A binder to this site on TssL, the long form of a type VI secretion system protein from an unclassified Pseudoalteromonas, faces a mixed chemical problem. A helix presents aromatic and aliphatic side chains alongside polar ones, while the neighbouring loop carries charges and exposed backbone. Covering the greasy parts means displacing water, and any polar group buried along the way needs a new partner.

Target sequence: MVVKKSNDRIRISIKSESLFNQGNSQLLPSFQPILEKLALSLEGTKGRILITGHTDDTPISTDRYPSNWHLSLARATQVANSMAKSTNLSGRLWPEGKGAAEPIASNSDSASRSLNRRIEIDLLF

Starting nanobody: QVQLQESGGGLVQAGGSLRLSCAASGTTFTNVIMGWYRQAPGKQREWVAGIFSDGRINYADFVKGRFTISRDNAKNTVFLQMNSLKPEDTAVYYCNRLDLTGGGILSPWGKGTQVTVSS

Backbone model:
Amino acid sequence: MVVKKSNDRIRISIKSESLFNQGNSQLLPSFQPILEKLALSLEGTKGRILITGHTDDTPISTDRYPSNWHLSLARATQVANSMAKSTNLSGRLWPEGKGAAEPIASNSDSASRSLNRRIEIDLLF
Amino acid sequence: QVQLQESGGGLVQAGGSLRLSCAASGTTFTNVIMGWYRQAPGKQREWVAGIFSDGRINYADFVKGRFTISRDNAKNTVFLQMNSLKPEDTAVYYCNRLDLTGGGILSPWGKGTQVTVSS
């Protein structure tokens, strides 16, 4: 989990492997308490909370997830639903899927591709 | 149960247009993608376009601005306006609903609607 502050937001980046099994959007039970603590800490703030799913450029096409967009949006939606549970955040949470469209590292090697497989949670000022 | 009925297919010359419709019955849902898919003979079914319950839209790369997905929430109907049709667009077209809650569940596939584009 990496936290960065900029002029217009606080960004929390979480590797997808910490949150989900491969090819899946169901949250791992081990990470759910961490998301709950994060959600509680955000209750004292104002503003929209963007939750953006990202993949690497490996194409997926299954019945459940016909594209990387579908998987990334499903993952962001599950994070949003988990954070809304037992908090007042429901109206502030905005799930979004970007598929492979916004890489932060090269897709040329395993380590760089792992950086692209991520959820970004942005508190907008 | 959700049931999906596709219509609007037919035979059209290259460069022509068709408008497909998908009537959905069942309960209304949040966190769903309504989508269009197609399957040409001997090929796997492939995704064409999707519209999320809040109106956000995405398209497969091969669409290249030629198709437009839309939704009438009051009638629970999804549309695919297909313009500038090419022979490679010939396929059976299907709609489906993907529920993103709990890891996603697709509805059973309907019969689809045949689109045939002649050169």
């Amino acid at each position: 989990m990496v936290v960065k502050k900029s002029n217009d937001r606080i960004r929390i980046s979480i590797k997808s492997e910490s949150l989900f099994n491969q090819g899946n959007s169901q949250l791992l039970p081990s990470f759910q308490p961490i998301l709950e603590k994060l959600a509680l800490s955000l209750e004292g703030t104002k503003g929209r909370i963007l939750i953006t799913g990202h993949t690497d450029d490996t194409p997926i096409s299954t019945d459940r997830y016909p594209s990387n967009w579908h998987l990334s949006l499903a993952r962001a939606t599950q994070v949003a639903n988990s954070m809304a549970k037992s908090t007042n955040l429901s109206g502030r949470l905005w799930p979004e899927g970007k598929g492979a469209a916004e890489p932060i590292a090269s897709n040329s090697d395993s380590a760089s591709r792992s950086l692209n497989r991520r959820i970004e949670i942005d508190l907008l000022f | 149960q959700v049931q999906l009925q596709e219509s609007g297919g037919g035979l059209v010359q290259a460069g022509g247009s068709l408008r497909l419709s998908c009537a959905a019955s069942g309960t209304t849902f949040t966190n769903v993608i309504m989508g269009w898919y197609r399957q040409a003979p001997g090929k796997q079914r492939e995704w064409v376009a999707g519209i999320f319950s809040d109106g956000r839209i995405n398209y497969a790369d091969f669409v290249k601005g030629r198709f437009t997905i839309s939704r009438d929430n009051a009638k629970n109907t999804v549309f695919l306006q297909m313009n500038s049709l090419k022979p490679e667009d010939t396929a059976v077209y299907y709609c489906n609903r993907l529920d993103l809650t709990g890891g996603g569940i697709l509805s059973p596939w309907g019969k689809g609607t045949q689109v045939t584009v002649s050169s």

Numbering runs sequentially along each chain rather than following an antibody scheme. All structures and binding outcomes here came from computed predictions, not from measurements.

In the starting model, the binder's Ile33 in CDR1 lay against the target's helical Trp69, His70 and Leu73. Framework residues Tyr37 and Trp47 met target Pro66, with Trp47 also covering Ser67, Trp69 and His70. CDR2 reached Trp69, Leu73 and the region around Pro95, while CDR3 spanned the helix and the loop containing Arg64. Each variant was built on the best design so far, called the template, and compared with it.

## L98I

The L98I variant was predicted to bind more weakly. The binder's Leu98, in CDR3, had rested against target Arg64, but the isoleucine variant yielded no reliable pose. Isoleucine branches closer to the backbone and may have fitted less comfortably, though there were no contacts to confirm this. Leucine stayed.

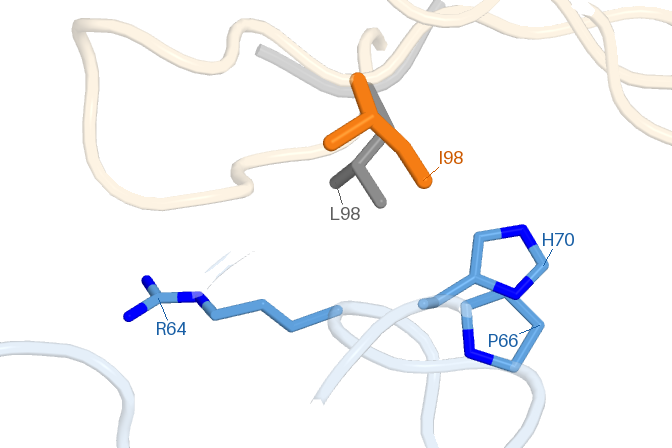
L98I laid onto the earlier design's pose near target Arg64, Pro66 and His70, with the old side chain gray, the new one orange and target residues blue. Dashes in these pictures mark polar contacts in a single prediction; a bond that most other predictions lack is treated as absent in the text.

## I33V + N58F + G103E

Together, I33V + N58F + G103E came out far behind in the prediction. The substitutions shortened the binder's Ile33, enlarged Asn58 beside target Trp69, and added a charged side chain to Gly103, whose backbone had hydrogen-bonded to target Arg64 and Tyr65. The variant could not be placed with confidence, and no single change could be blamed. None was kept.

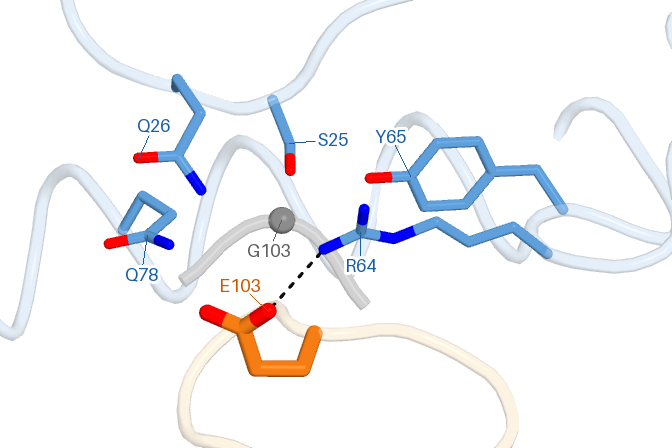
G103E with target Ser25, Gln26, Arg64, Tyr65 and Gln78.

## L98F

With L98F, the nanobody was predicted to bind much more tightly. Where leucine had touched target Arg64, phenylalanine settled against Tyr65, Pro66 and His70. A flat aromatic face suits such ring-shaped neighbours and probably filled the junction of loop and helix better.

There were losses too: binder Leu100 gave up its contact with target Thr77 and its backbone hydrogen bond to Gln78, and binder Leu106 left Asp63. The variant became the template.

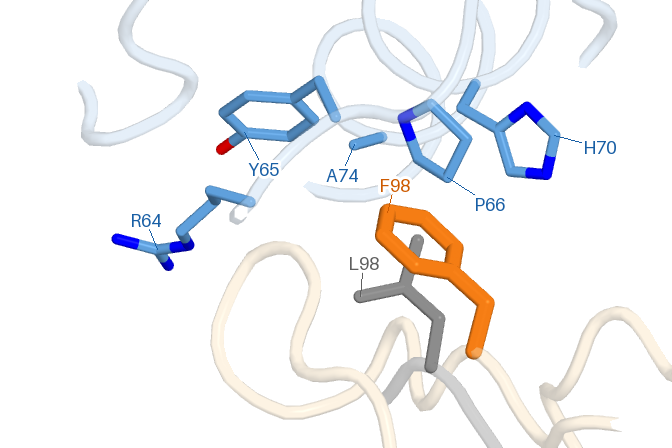
L98F among target Arg64, Tyr65, Pro66, His70 and Ala74.

## F52T

F52T came out ahead in the prediction. In CDR2, Phe52 had leaned on target Leu73, whereas the smaller threonine met Trp69. Meanwhile, the backbone of binder Gly103 gained a hydrogen bond to target Gln78. Removing the bulky ring may have let the nanobody sit more comfortably along the helix. The template now carried L98F + F52T.

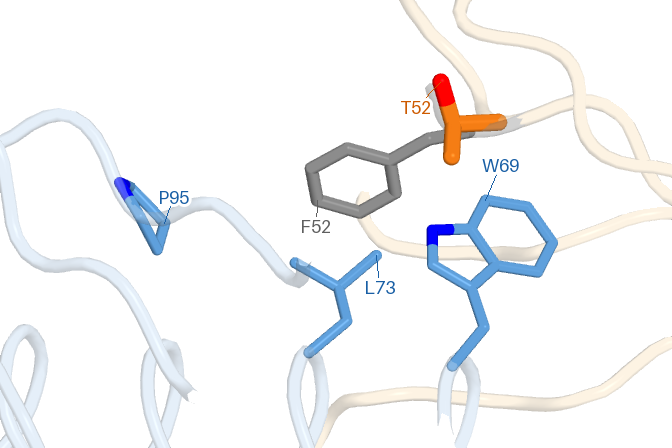
F52T with target Trp69, Leu73 and Pro95.

## L100E

The prediction for L100E was weaker binding. The binder's CDR3 leucine had covered target Leu73 and Ala74, but glutamate only grazed these and Thr77. Binder Thr101 gained a backbone hydrogen bond to Gln78, while Ile33 lost His70 and Gly103 lost its bonds to Ser25 and Tyr65. A carboxylate is costly to strip of water, and this nonpolar patch probably offered little in return. Leu100 was retained.

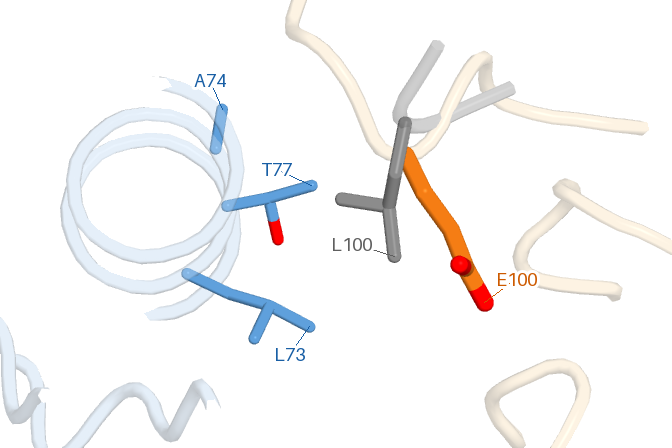
L100E beside target Leu73, Ala74 and Thr77.

## G102L

G102L left predicted binding about the same. Leucine preserved this CDR3 position's backbone hydrogen bond to target Arg64, although neighbouring Gly103 lost its bond to Gln78. Because the interaction ran through the main chain, the side chain apparently mattered little. The template was unchanged.

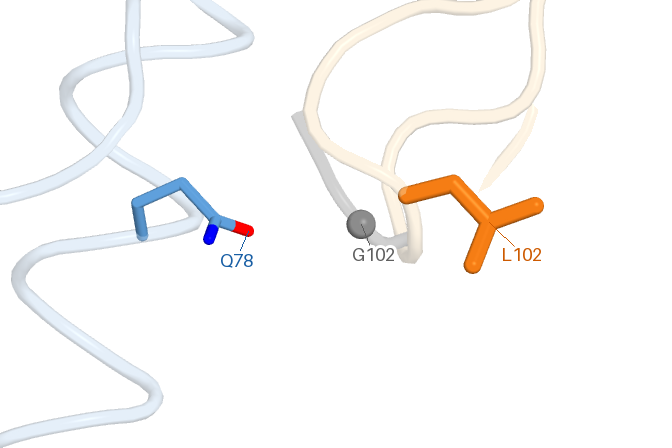
G102L near target Gln78.

## R56S

R56S finished roughly level in the prediction. The binder's Arg56, in CDR2, had hydrogen-bonded to the backbone of target Pro95, while serine merely brushed Trp69. Target Gln78 also switched partners, from the backbone of binder Gly103 to that of Leu100. The arginine's bond seemed dispensable, perhaps because water could replace it, but the substitution was not adopted here.

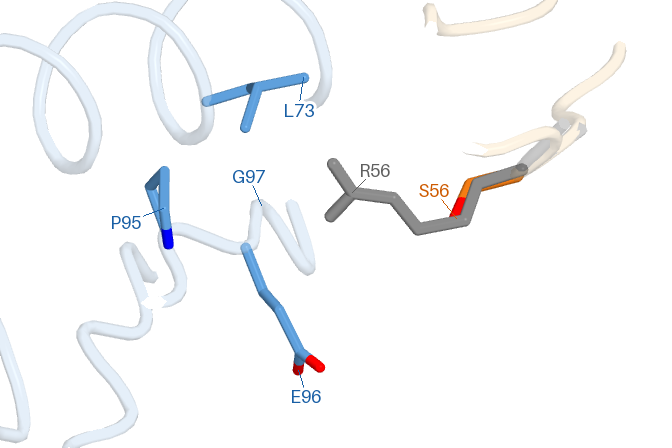
R56S with target Leu73, Pro95, Glu96 and Gly97.

## F98Q

F98Q came out behind in the prediction. Glutamine kept the phenylalanine's contacts with target Pro66 and His70, lost Tyr65, and hydrogen-bonded to the backbone of Asp63 and Arg64. Nearby, binder Leu100 traded Ala74 for Thr77, Thr101 picked up Ser25 and Thr77, and Gly103 lost its bonds to Ser25 and Tyr65. The new polar contacts apparently could not replace the packing of an aromatic ring, so Phe98 stayed.

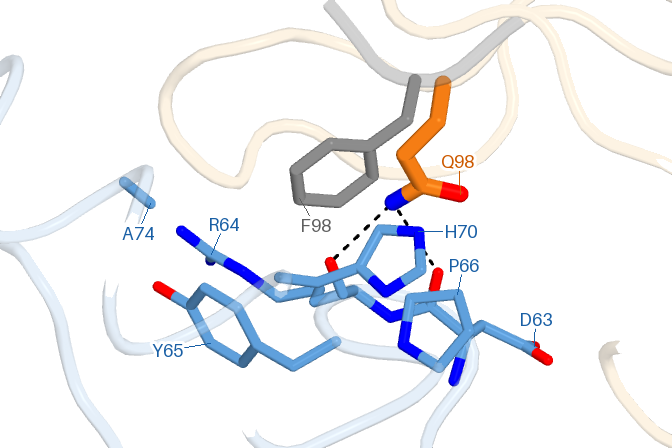
F98Q with target Asp63, Arg64, Tyr65, Pro66, His70 and Ala74.

## G50N + G103Q + G104S

The combination G50N + G103Q + G104S was predicted to bind far more weakly. In the template, CDR2's Gly50 had lightly touched target Trp69. The backbone of Gly103 had bonded to Ser25, Arg64, Tyr65 and Gln78, and that of Gly104 to Arg64.

No dependable pose emerged. Glycine allows close approaches and unusual backbone angles, so crowding or strain was plausible, but the three effects could not be separated. The variant was dropped.

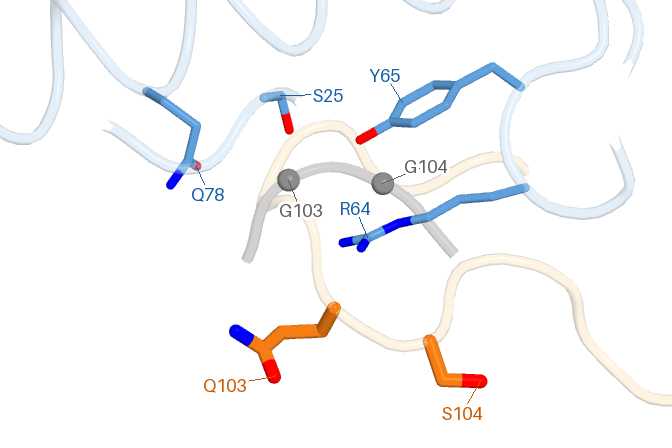
G103Q + G104S laid onto the earlier design's pose near target Ser25, Arg64, Tyr65 and Gln78.

## I51R

Predicted binding hardly moved with I51R. Both isoleucine and arginine at this CDR2 position made only glancing contact with target Trp69, suggesting that the side chain contributed little to the interface. The template kept Ile51.

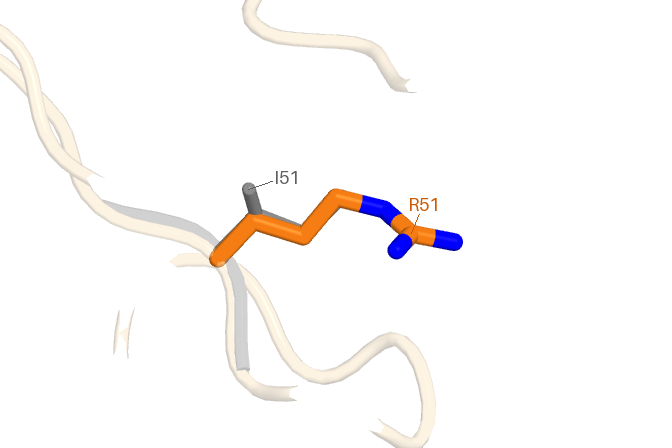
I51R, with no target residue close enough to be drawn.

## G102E

G102E came out about even in the prediction. Like glycine and leucine, glutamate at this binder position held the backbone hydrogen bond to target Arg64. Tolerance of both a greasy and a charged side chain strengthened the case that the main chain did the work. The change was not carried forward.

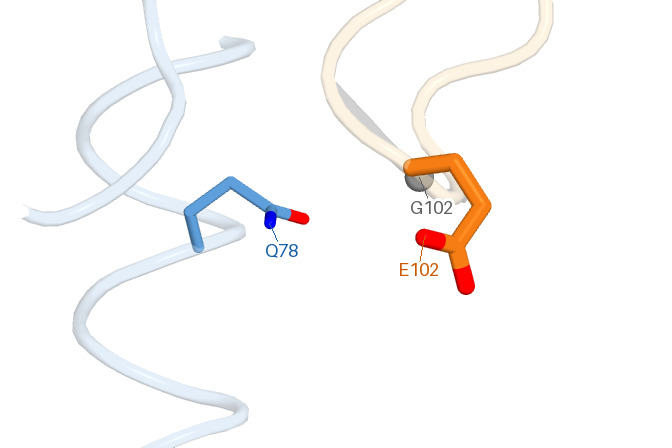
G102E near target Gln78.

## I33A + F98D + G104D

I33A + F98D + G104D fell far behind in the prediction. Alanine removed most of the binder side chain that had covered target Trp69, His70 and Leu73. One aspartate replaced the ring against Tyr65, Pro66 and His70, and another replaced a glycine bonded to Arg64. Lost nonpolar packing was a reasonable suspect, but the pose was too uncertain to read and the substitutions came together. The template stood.

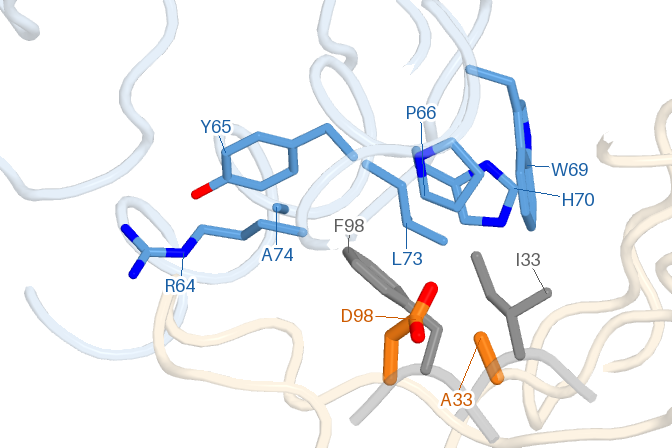
F98D + I33A with target Arg64, Tyr65, Pro66, Trp69, His70, Leu73 and Ala74.

## G104K

G104K made no clear difference to predicted binding. The CDR3 glycine's backbone hydrogen bond to target Arg64 gave way to a faint contact from lysine, and binder Gly103 lost its bonds to Ser25, Tyr65 and Gln78. The contacts did not explain why these losses cost so little. Gly104 remained in the template.

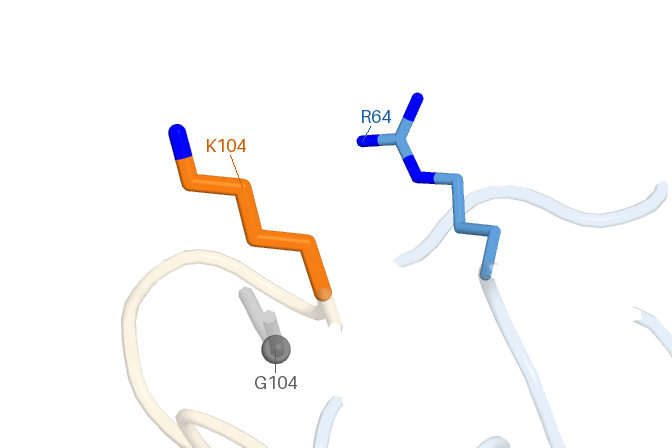
G104K beside target Arg64.

## T101S

The T101S variant was predicted to bind about as tightly as the template. Threonine at this CDR3 position had only skimmed target Gln78, and serine made no consistent contact. The missing methyl group seemed to have had little to do, and Thr101 stayed.

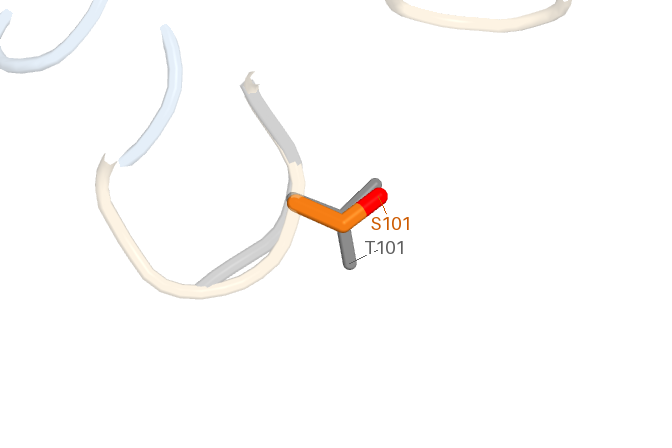
T101S, with no target residue near enough to be shown.

## R56S + G102L + G104E

R56S + G102L + G104E was predicted to bind more tightly. Binder Ser56 gave up the bond to target Pro95 and brushed Trp69, Leu102 kept the backbone bond to Arg64, and Glu104 lost its own, retaining only slight contact with that arginine. Gly103 released Ser25, Tyr65 and Gln78. In exchange, Leu100 regained Thr77, and Thr101 hydrogen-bonded to Asn81 and, through its backbone, to Gln78.

CDR3 thus appeared to engage the helix more fully. R56S and G102L had each been neutral alone, but G104E was never tested singly, so the gain could be assigned only to the combination. No salt bridge between Glu104 and Arg64 was seen. All three substitutions were kept.

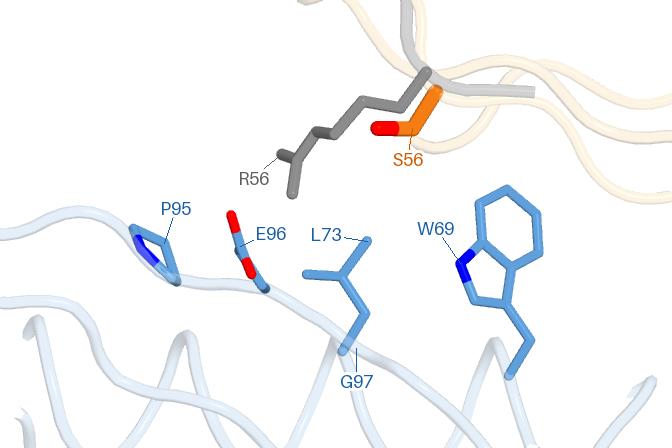
R56S with target Trp69, Leu73, Pro95, Glu96 and Gly97.

## What the target wanted

The best design overall carried F52T + R56S + L98F + G102L + G104E. It had a confidently modelled interface and was predicted to bind far more tightly than the starting nanobody.

Final nanobody: QVQLQESGGGLVQAGGSLRLSCAASGTTFTNVIMGWYRQAPGKQREWVAGITSDGSINYADFVKGRFTISRDNAKNTVFLQMNSLKPEDTAVYYCNRFDLTLGEILSPWGKGTQVTVSS

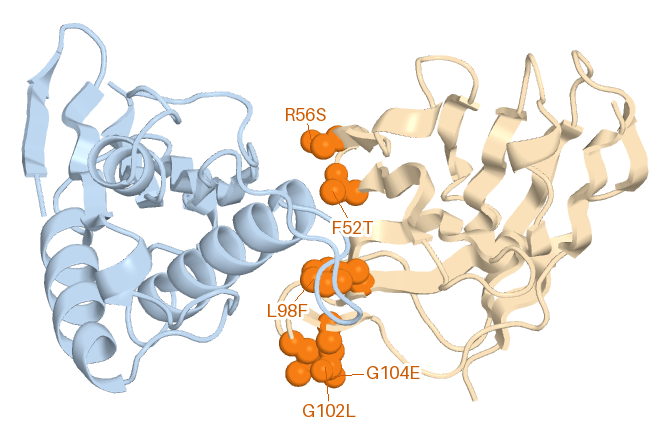
The whole final complex, with the target pale blue, the binder pale orange and side chains that differ from the start as orange spheres.

The predictions favored an aromatic ring at binder position 98, against target Tyr65, Pro66, His70 and Ala74, and a nonpolar side chain at 100, over Leu73, Ala74 and Thr77. At 52, a compact threonine beside Trp69 did better than phenylalanine. Binder Ile33, Tyr37, Trp47, Asn58 and Ile105 completed the packing around target Pro66 and the helix, though none was varied alone.

Polar recognition in the final model came from the binder's backbone at 102 and 103, facing target Arg64, and from Thr101, facing Gln78 and Asn81. Positions 51, 56, 101, 102 and 104 tolerated the single substitutions tried. The predictions argued against isoleucine or glutamine at 98 and glutamate at 100. They also suggested caution about shrinking Ile33 or replacing Gly103, although those changes fared badly only in combinations and were never isolated.